# Mutating a minibinder against the ribonuclease VapC

The binder covers a surface of the ribonuclease VapC where helices meet the edge of a beta sheet. Aliphatic and aromatic side chains lie here among polar residues and loops. The binder, 70 residues long, meets this surface with an N-terminal loop and two helices.

Target sequence: MYLLDTNHCSYIIDNDPRVIAEFRSRSEASFAISIITYGELLYMVEKSSQKAGNLRTVQSFLDTIGLYLLDEETGIIYSQLKIAIFNQFAPKDQAKRRKASIQTLGFDDNDLWIAATALQHNLTLVSADSDFTRMQQVCPLTLESWK

Starting binder: QVYQRPFSQLRYRAMLAFLDFLSEVSAAAASSSPYSPAEYDAAFDRPQAAVRPLVEEDDRRQEEEERRRQ

Modelled complex:
Amino acid sequence: MYLLDTNHCSYIIDNDPRVIAEFRSRSEASFAISIITYGELLYMVEKSSQKAGNLRTVQSFLDTIGLYLLDEETGIIYSQLKIAIFNQFAPKDQAKRRKASIQTLGFDDNDLWIAATALQHNLTLVSADSDFTRMQQVCPLTLESWK
Amino acid sequence: QVYQRPFSQLRYRAMLAFLDFLSEVSAAAASSSPYSPAEYDAAFDRPQAAVRPLVEEDDRRQEEEERRRQ
């Protein structure tokens, strides 16, 4: 079972031939997105100059693909992942450590929620973002890239 | 409580119909006559006619399965 990140969904919607070929080659597989990616794709439509046409295309994709929502278990996994990232990557110097956050360490909260969704449901996350590779140092996240 | 929308074989077939539409639009864009916004909107109706029945059938099957489990 695959969980697509926001960028891979954009590649599919923009008709990227490599990503579409990878998708087509996985007959019998299941594909889903996080509610976080759902919101990010709709925000990209809100920013675009062709909102009505882009909305129809994006909405058709969203209506067809699988979807995972956040729940209490996701929140627990997110919190455990967040502290594990901080403990792994934060500076040892206490003054610098007090100023550190997952953002100053190069992570985005949306990515932590997406990773937590993949961990909760034992999904393979499809992403080319190296920040997910960095997360593998502290959690058993399964990654693929189709780019 | 976990809420999710499962991805079934019917949804996979619906996604293939959607991808065929994207390929058609891309081929038109590579020609000397790219789609206008109005032509894009009109062309979207064809794949929607292929996608919607598959999604609706999947929804009916999932509702029936849930009733049997209860």

Every structure and ranking here comes from computation, and none from experiment. Each trial mutates the incumbent, the best design so far, and mutations are kept only when the variant ranks better.

## Trial 1: F7P

Binder Phe7, in the loop, rests against target Ser30, Phe31, Ile65 and Gly66, and its backbone hydrogen-bonds to Ser30. With proline the design ranks far better and becomes the incumbent.

Pro7 gives up that bond but nestles among target Met1, Ser30, Phe31, Ala32 and Tyr68. Binder Val2 now reaches target Tyr38, and binder Gln4 bonds to the backbone of target Leu69. Proline's ring restricts the backbone, which probably helps seat the whole loop.

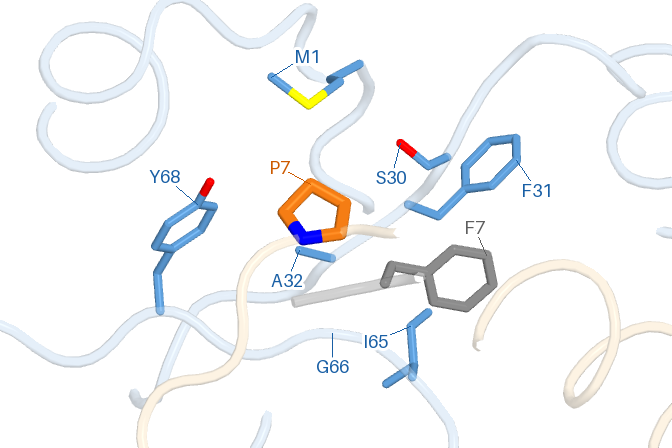
F7P, with the old side chain gray, the new one orange, and target residues including Met1, Phe31 and Tyr68 blue. Only one of the repeated predictions is pictured each time, with dashes for its possible hydrogen bonds; some don't hold up in repeat predictions, and the text doesn't count them.

## Trial 2: Y12R

In helix 1, binder Tyr12 lies against target Phe23, Ser27 and Phe31 and bonds to the backbone of Phe23 and Arg24. Arginine ranks far worse.

It adds backbone bonds to target Arg26 and Ala29 but loses Phe31. Extra hydrogen bonds apparently cannot replace an aromatic ring fitted between phenylalanines.

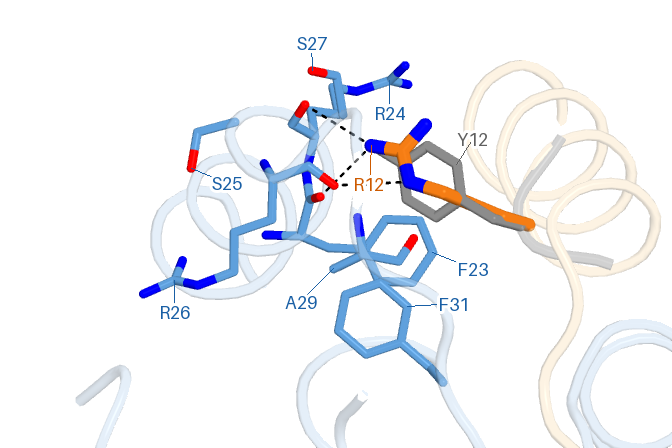
Y12R beside target Phe23, Arg24, Arg26, Ala29 and Phe31.

## Trial 3: Q48L

Binder Gln48, in helix 2, hydrogen-bonds to target Ser60. The leucine variant ranks worse.

Leucine only grazes the serine and has no polar group to offer its hydroxyl, so the lost bond is the likely cost.

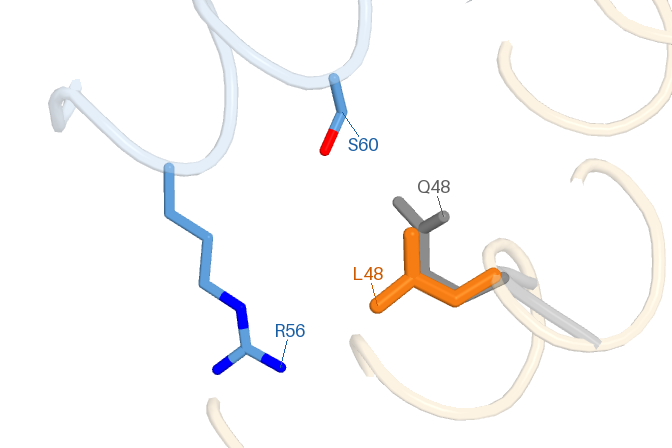
Q48L with target Arg56 and Ser60.

## Trial 4: V51I

Binder Val51, in helix 2, makes marginal contact with target Thr64. Isoleucine ranks better and is carried forward.

The longer side chain brushes target Ser60 and Thr64, while binder Phe18 gains contact with target Thr57. Added bulk may settle the helices, though such faint contacts explain little.

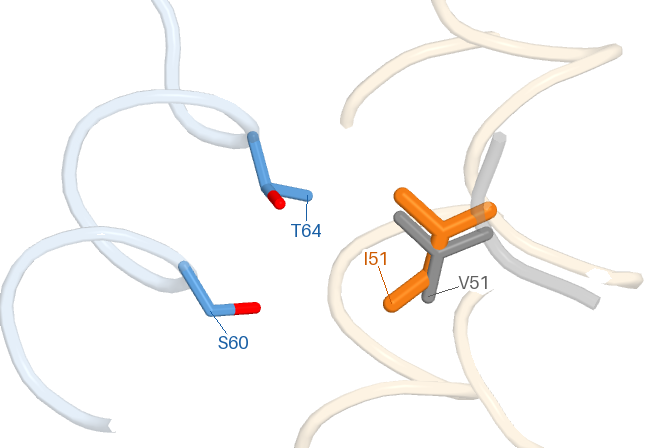
V51I near target Ser60 and Thr64.

## Trial 5: Y12D, A14N and Y40E

Binder Tyr12 sits against target Phe23 and Phe31, binder Ala14 skims target Thr64, and binder Tyr40 bonds to target Thr57. Replacing all three gives a far worse ranking.

The variant cannot be placed reliably on the target, so its contacts are unknown. Putting a charge in place of the ring at position 12 is a plausible cause, but the mutations are not separated.

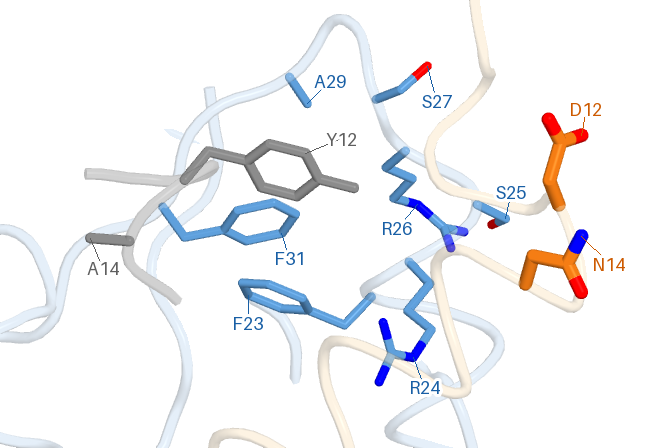
Y12D and A14N laid onto the incumbent's pose, with target Phe23, Ser27 and Phe31.

## Trial 6: P6K, F18Y and S23Q

Binder Pro6 touches target Tyr68, binder Phe18 covers target Thr57, Ser60 and Phe61, and binder Ser23 just reaches target Asn15. The variant ranks about level, and the incumbent stays.

Lys6 only skirts target Gly66 and Tyr68, Tyr18 bonds to the backbone of target Thr57, and Gln23 remains peripheral. The changes may each matter little, or they may cancel.

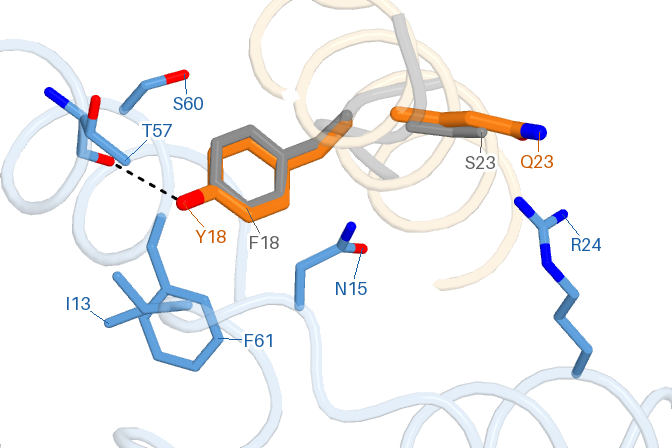
F18Y and S23Q with target Asn15, Arg24, Thr57, Ser60 and Phe61.

## Trial 7: R5Q, L22F and Q48M

Binder Arg5 bonds to the backbone of target Leu62 and Ile65 and pairs its own backbone with target Leu67. Binder Leu22 touches target Ile13, and binder Gln48 bonds to target Ser60. This combination ranks far worse.

Gln5 has no lasting contact, and neighbouring Val2 and Gln4 lose contacts too. Phe22 adds target Thr57, while Met48 touches Ser60 without bonding. Release of the loop probably contributes, although trial 3 suggests a cost at position 48 as well.

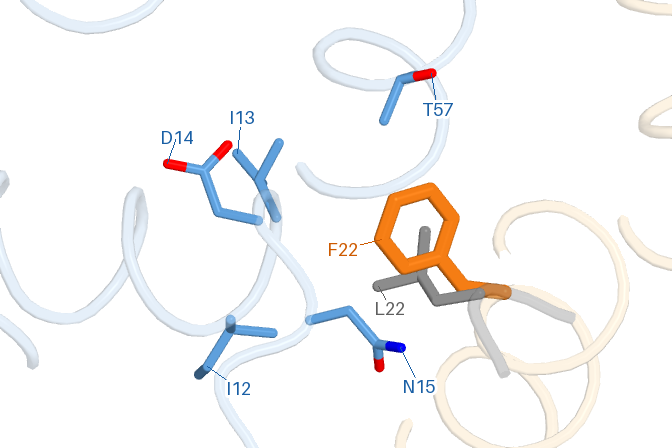
L22F near target Ile12, Ile13, Asn15 and Thr57.

## Trial 8: Y12E, L22F and F44Y

Binder Tyr12 combines ring contacts with backbone bonds around target Phe23, binder Leu22 meets target Ile13, and binder Phe44 leans on target Arg56 and Ser60. The result ranks far worse.

Glu12 still touches target Phe23 and Phe31 but loses the backbone bonds. Phe22 again reaches target Thr57, and Tyr44 bonds to the backbone of target Arg56. The likeliest liability is the carboxylate, which is costly to remove from water and place against nonpolar rings.

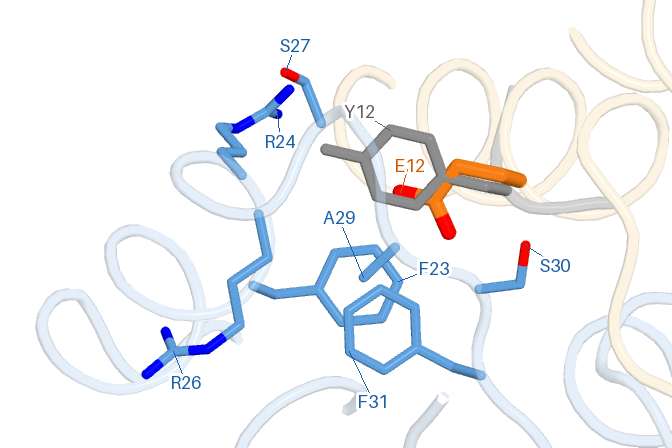
Y12E with target Phe23, Arg24, Ser27 and Phe31.

## Trial 9: Q4A

Binder Gln4 lies along target Tyr68 and Leu69 and bonds to the latter's backbone. Alanine leaves the ranking essentially unchanged and is not kept.

Ala4 retains only nonpolar contact with Leu69, and binder Pro6 also leaves Tyr68. These lost contacts seem dispensable, perhaps because water readily replaces them.

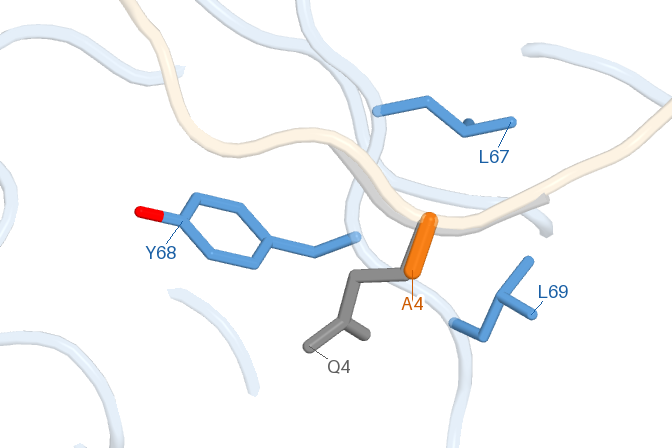
Q4A alongside target Leu67, Tyr68 and Leu69.

## Trial 10: R11V

Binder Arg11, in helix 1, bonds to the backbone of target Asp63 and Thr64. With valine, the design ranks far worse.

Val11 touches target Phe31 instead, and binder Val2, Gln4 and Gln9 lose interactions. The old partners end a target helix, where free carbonyls welcome a positive hydrogen-bond donor. Arginine probably caps that end, which valine cannot do.

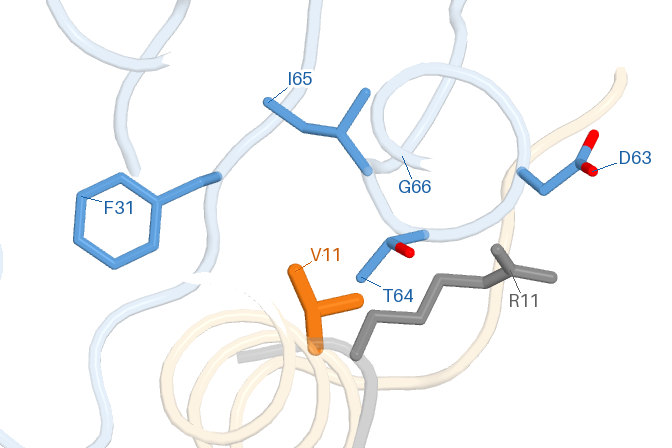
R11V with target Phe31, Asp63, Thr64 and Ile65.

## Trial 11: P7I, L22M and S23T

Binder Pro7 sits among target Met1, Ser30, Phe31, Ala32 and Tyr68. Binder Leu22 contacts target Ile13, and binder Ser23 grazes target Asn15. Together the mutations rank far worse.

Ile7 keeps only Ser30, and binder Val2 and Gln4 lose the contacts that arrived with proline. Met22 trades Ile13 for target Thr57, while Thr23 stays marginal. The pattern suggests an unseated loop, with position 22 possibly adding to the loss.

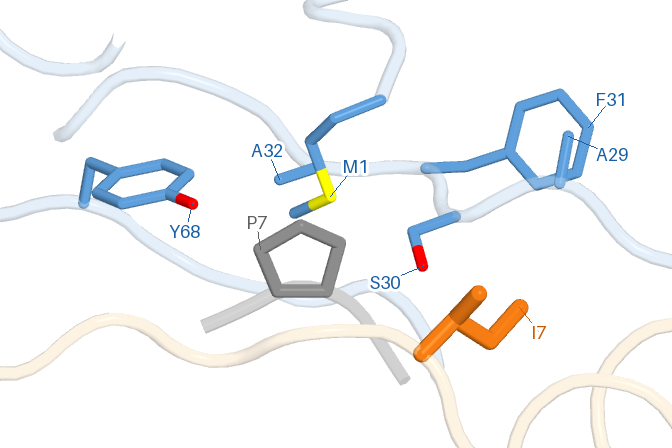
P7I among target Met1, Ser30, Phe31, Ala32 and Tyr68.

## Trial 12: Q9N

Binder Gln9, early in helix 1, bonds to the backbone of target Ser27 and Ala29. Shortening it to asparagine ranks worse.

Asn9 keeps those bonds, so local contacts do not explain the result. The distant bond from binder Gln48 to target Ser60 disappears, perhaps reflecting a small shift of the binder.

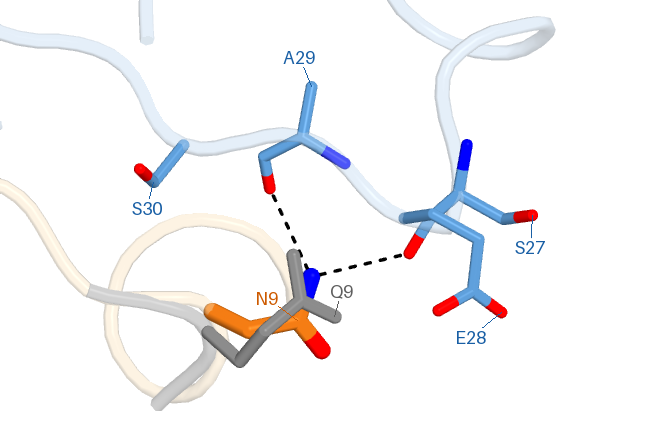
Q9N beside target Ser27, Glu28, Ala29 and Ser30.

## Trial 13: P6F

Binder Pro6 rests on target Tyr68. Phenylalanine here ranks worse.

Phe6 finds no stable partner, and binder Arg5 loses its bond to target Ile65 and its contact with Gly66. Since the Tyr68 contact vanishes harmlessly in trial 9, disturbance of Arg5 is the more likely reason.

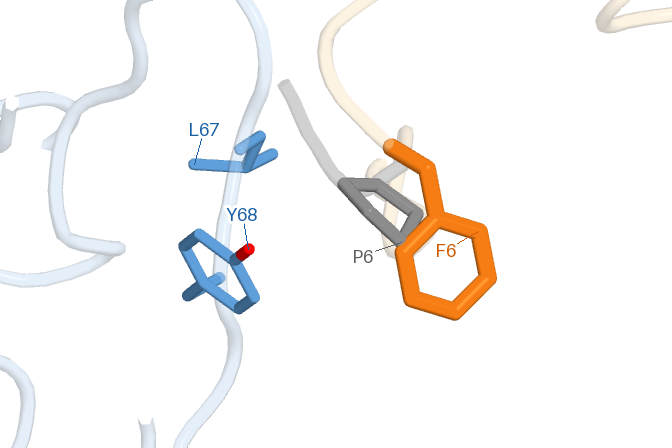
P6F with target Leu67 and Tyr68.

## Trial 14: Y3F, Q4H and I51A

Binder Tyr3 lightly touches target Leu67 and Leu69, binder Gln4 engages target Tyr68 and Leu69, and binder Ile51 brushes target Ser60 and Thr64. The variant ranks far worse.

Phe3 and His4 preserve their predecessors' contacts, whereas Ala51 falls out of reach. Along with trial 4, this suggests that bulk at position 51 matters, though the contacts hardly account for so large a drop.

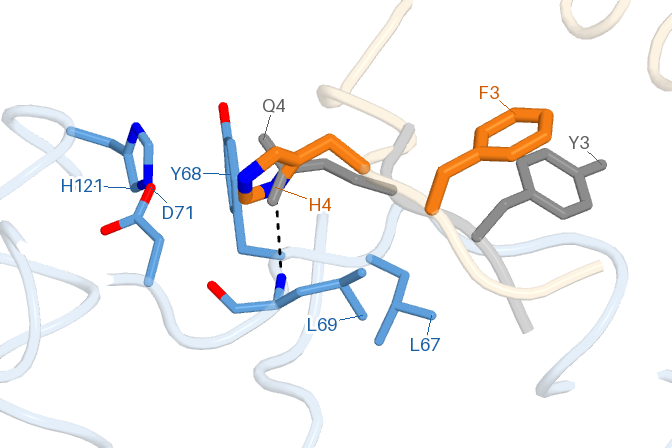
Q4H and Y3F near target Leu67, Tyr68 and Leu69.

## Trial 15: P7D, L22N and S26G

Binder Pro7 occupies its niche by target Phe31, binder Leu22 touches target Ile13, and binder Ser26 bonds to target Asn15. The three replacements rank far worse.

Asp7 retains only target Met1, and the loop's contacts rearrange. Asn22 bonds to the backbone of target Ile12 and Ile13, while Gly26 loses contact. A charge in a largely nonpolar niche and a flexible glycine in a helix could both hurt.

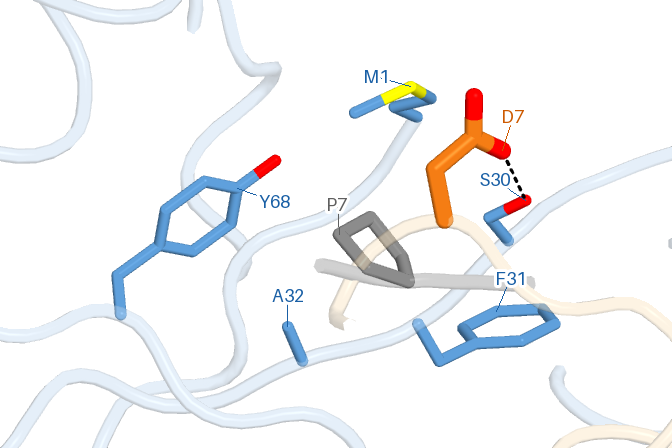
P7D with target Met1, Ser30, Phe31, Ala32 and Tyr68.

## Trial 16: P7A, Y12R and D20S

Binder Pro7 and Tyr12 both touch target Phe31, and binder Asp20 forms a salt bridge with target Arg24. This design ranks far worse than the incumbent.

Ala7 misses target Ala32 and Tyr68, Arg12 again loses Phe31, and Ser20 makes no lasting contact. Y12R alone causes a large drop in trial 2, so the cost of the other two cannot be judged.

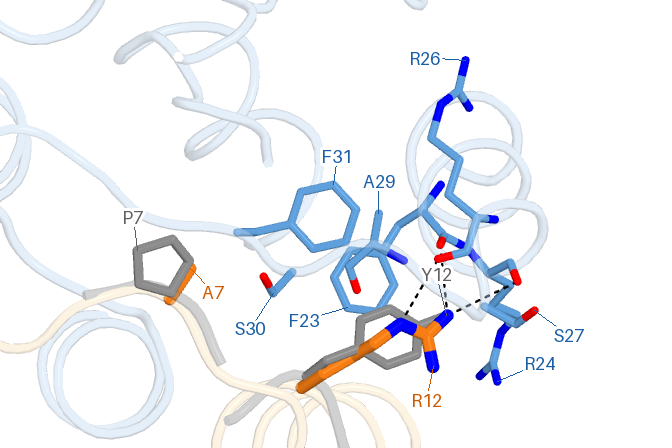
Y12R and P7A with target Phe23, Arg24, Ser30 and Phe31.

## Trial 17: P6K, L19I and P47M

Binder Pro6 touches target Tyr68, binder Leu19 lies on target Ile20, Phe23 and Arg24, and binder Pro47, in helix 2, has no regular partner. The variant ranks better and becomes the incumbent.

Lys6 stays peripheral, Ile19 exchanges Arg24 for target Ile12, and Met47 reaches target Ser60. Binder Arg11 keeps its bond to target Asp63 but now lies against Thr64 and Ile65. More hydrophobic surroundings at position 19 may help, as may removing a proline from a helix. No variant isolates any of the three.

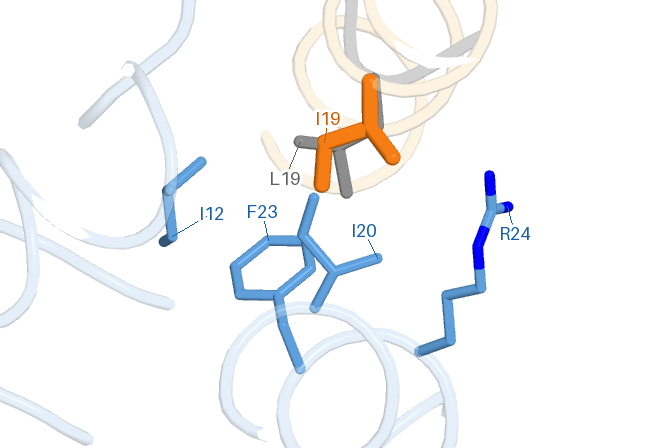
L19I with target Ile12, Ile20, Phe23 and Arg24.

## The resulting design

The best design overall comes from trial 17 and carries P6K, F7P, L19I, P47M and V51I. It ranks far better than the start, and its interface is predicted with confidence.

Final binder: QVYQRKPSQLRYRAMLAFIDFLSEVSAAAASSSPYSPAEYDAAFDRMQAAIRPLVEEDDRRQEEEERRRQ

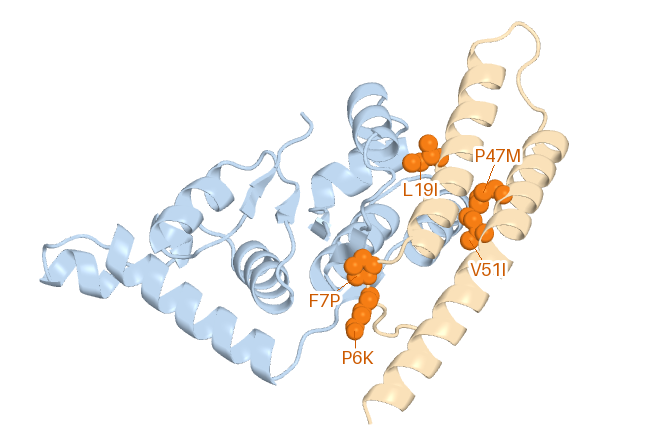
The final complex, with the target pale blue, the binder pale orange, and side chains that differ from the start as orange spheres.

## What VapC wants from a binder

The predictions most clearly favor three binder residues: proline at position 7 beside the target's sheet, arginine at 11 to bond with the end of a target helix, and tyrosine at 12 against target Phe23 and Phe31. They also prefer glutamine at 9 and 48 and isoleucine at 51. Arginine at 5 appears to fasten the loop, though it changes only in combination.

In the modelled complex, binder Met15, Phe18, Ile19 and Leu22 cover the hydrophobic surface around target Ile13, Ile20, Phe23 and Phe61. Binder Asp20 and Asp41 pair with target Arg24 and Arg56, and binder Met47 meets target Ser60. None of these is tested alone. Position 4 tolerates a small side chain.

The predictions argue against charge at position 12, a short nonpolar residue at 11, phenylalanine at 6, leucine at 48 and replacing proline at 7. Overall they favor close nonpolar fit bordered by hydrogen bonds to exposed target backbone, provided those bonds do not come at the expense of that fit.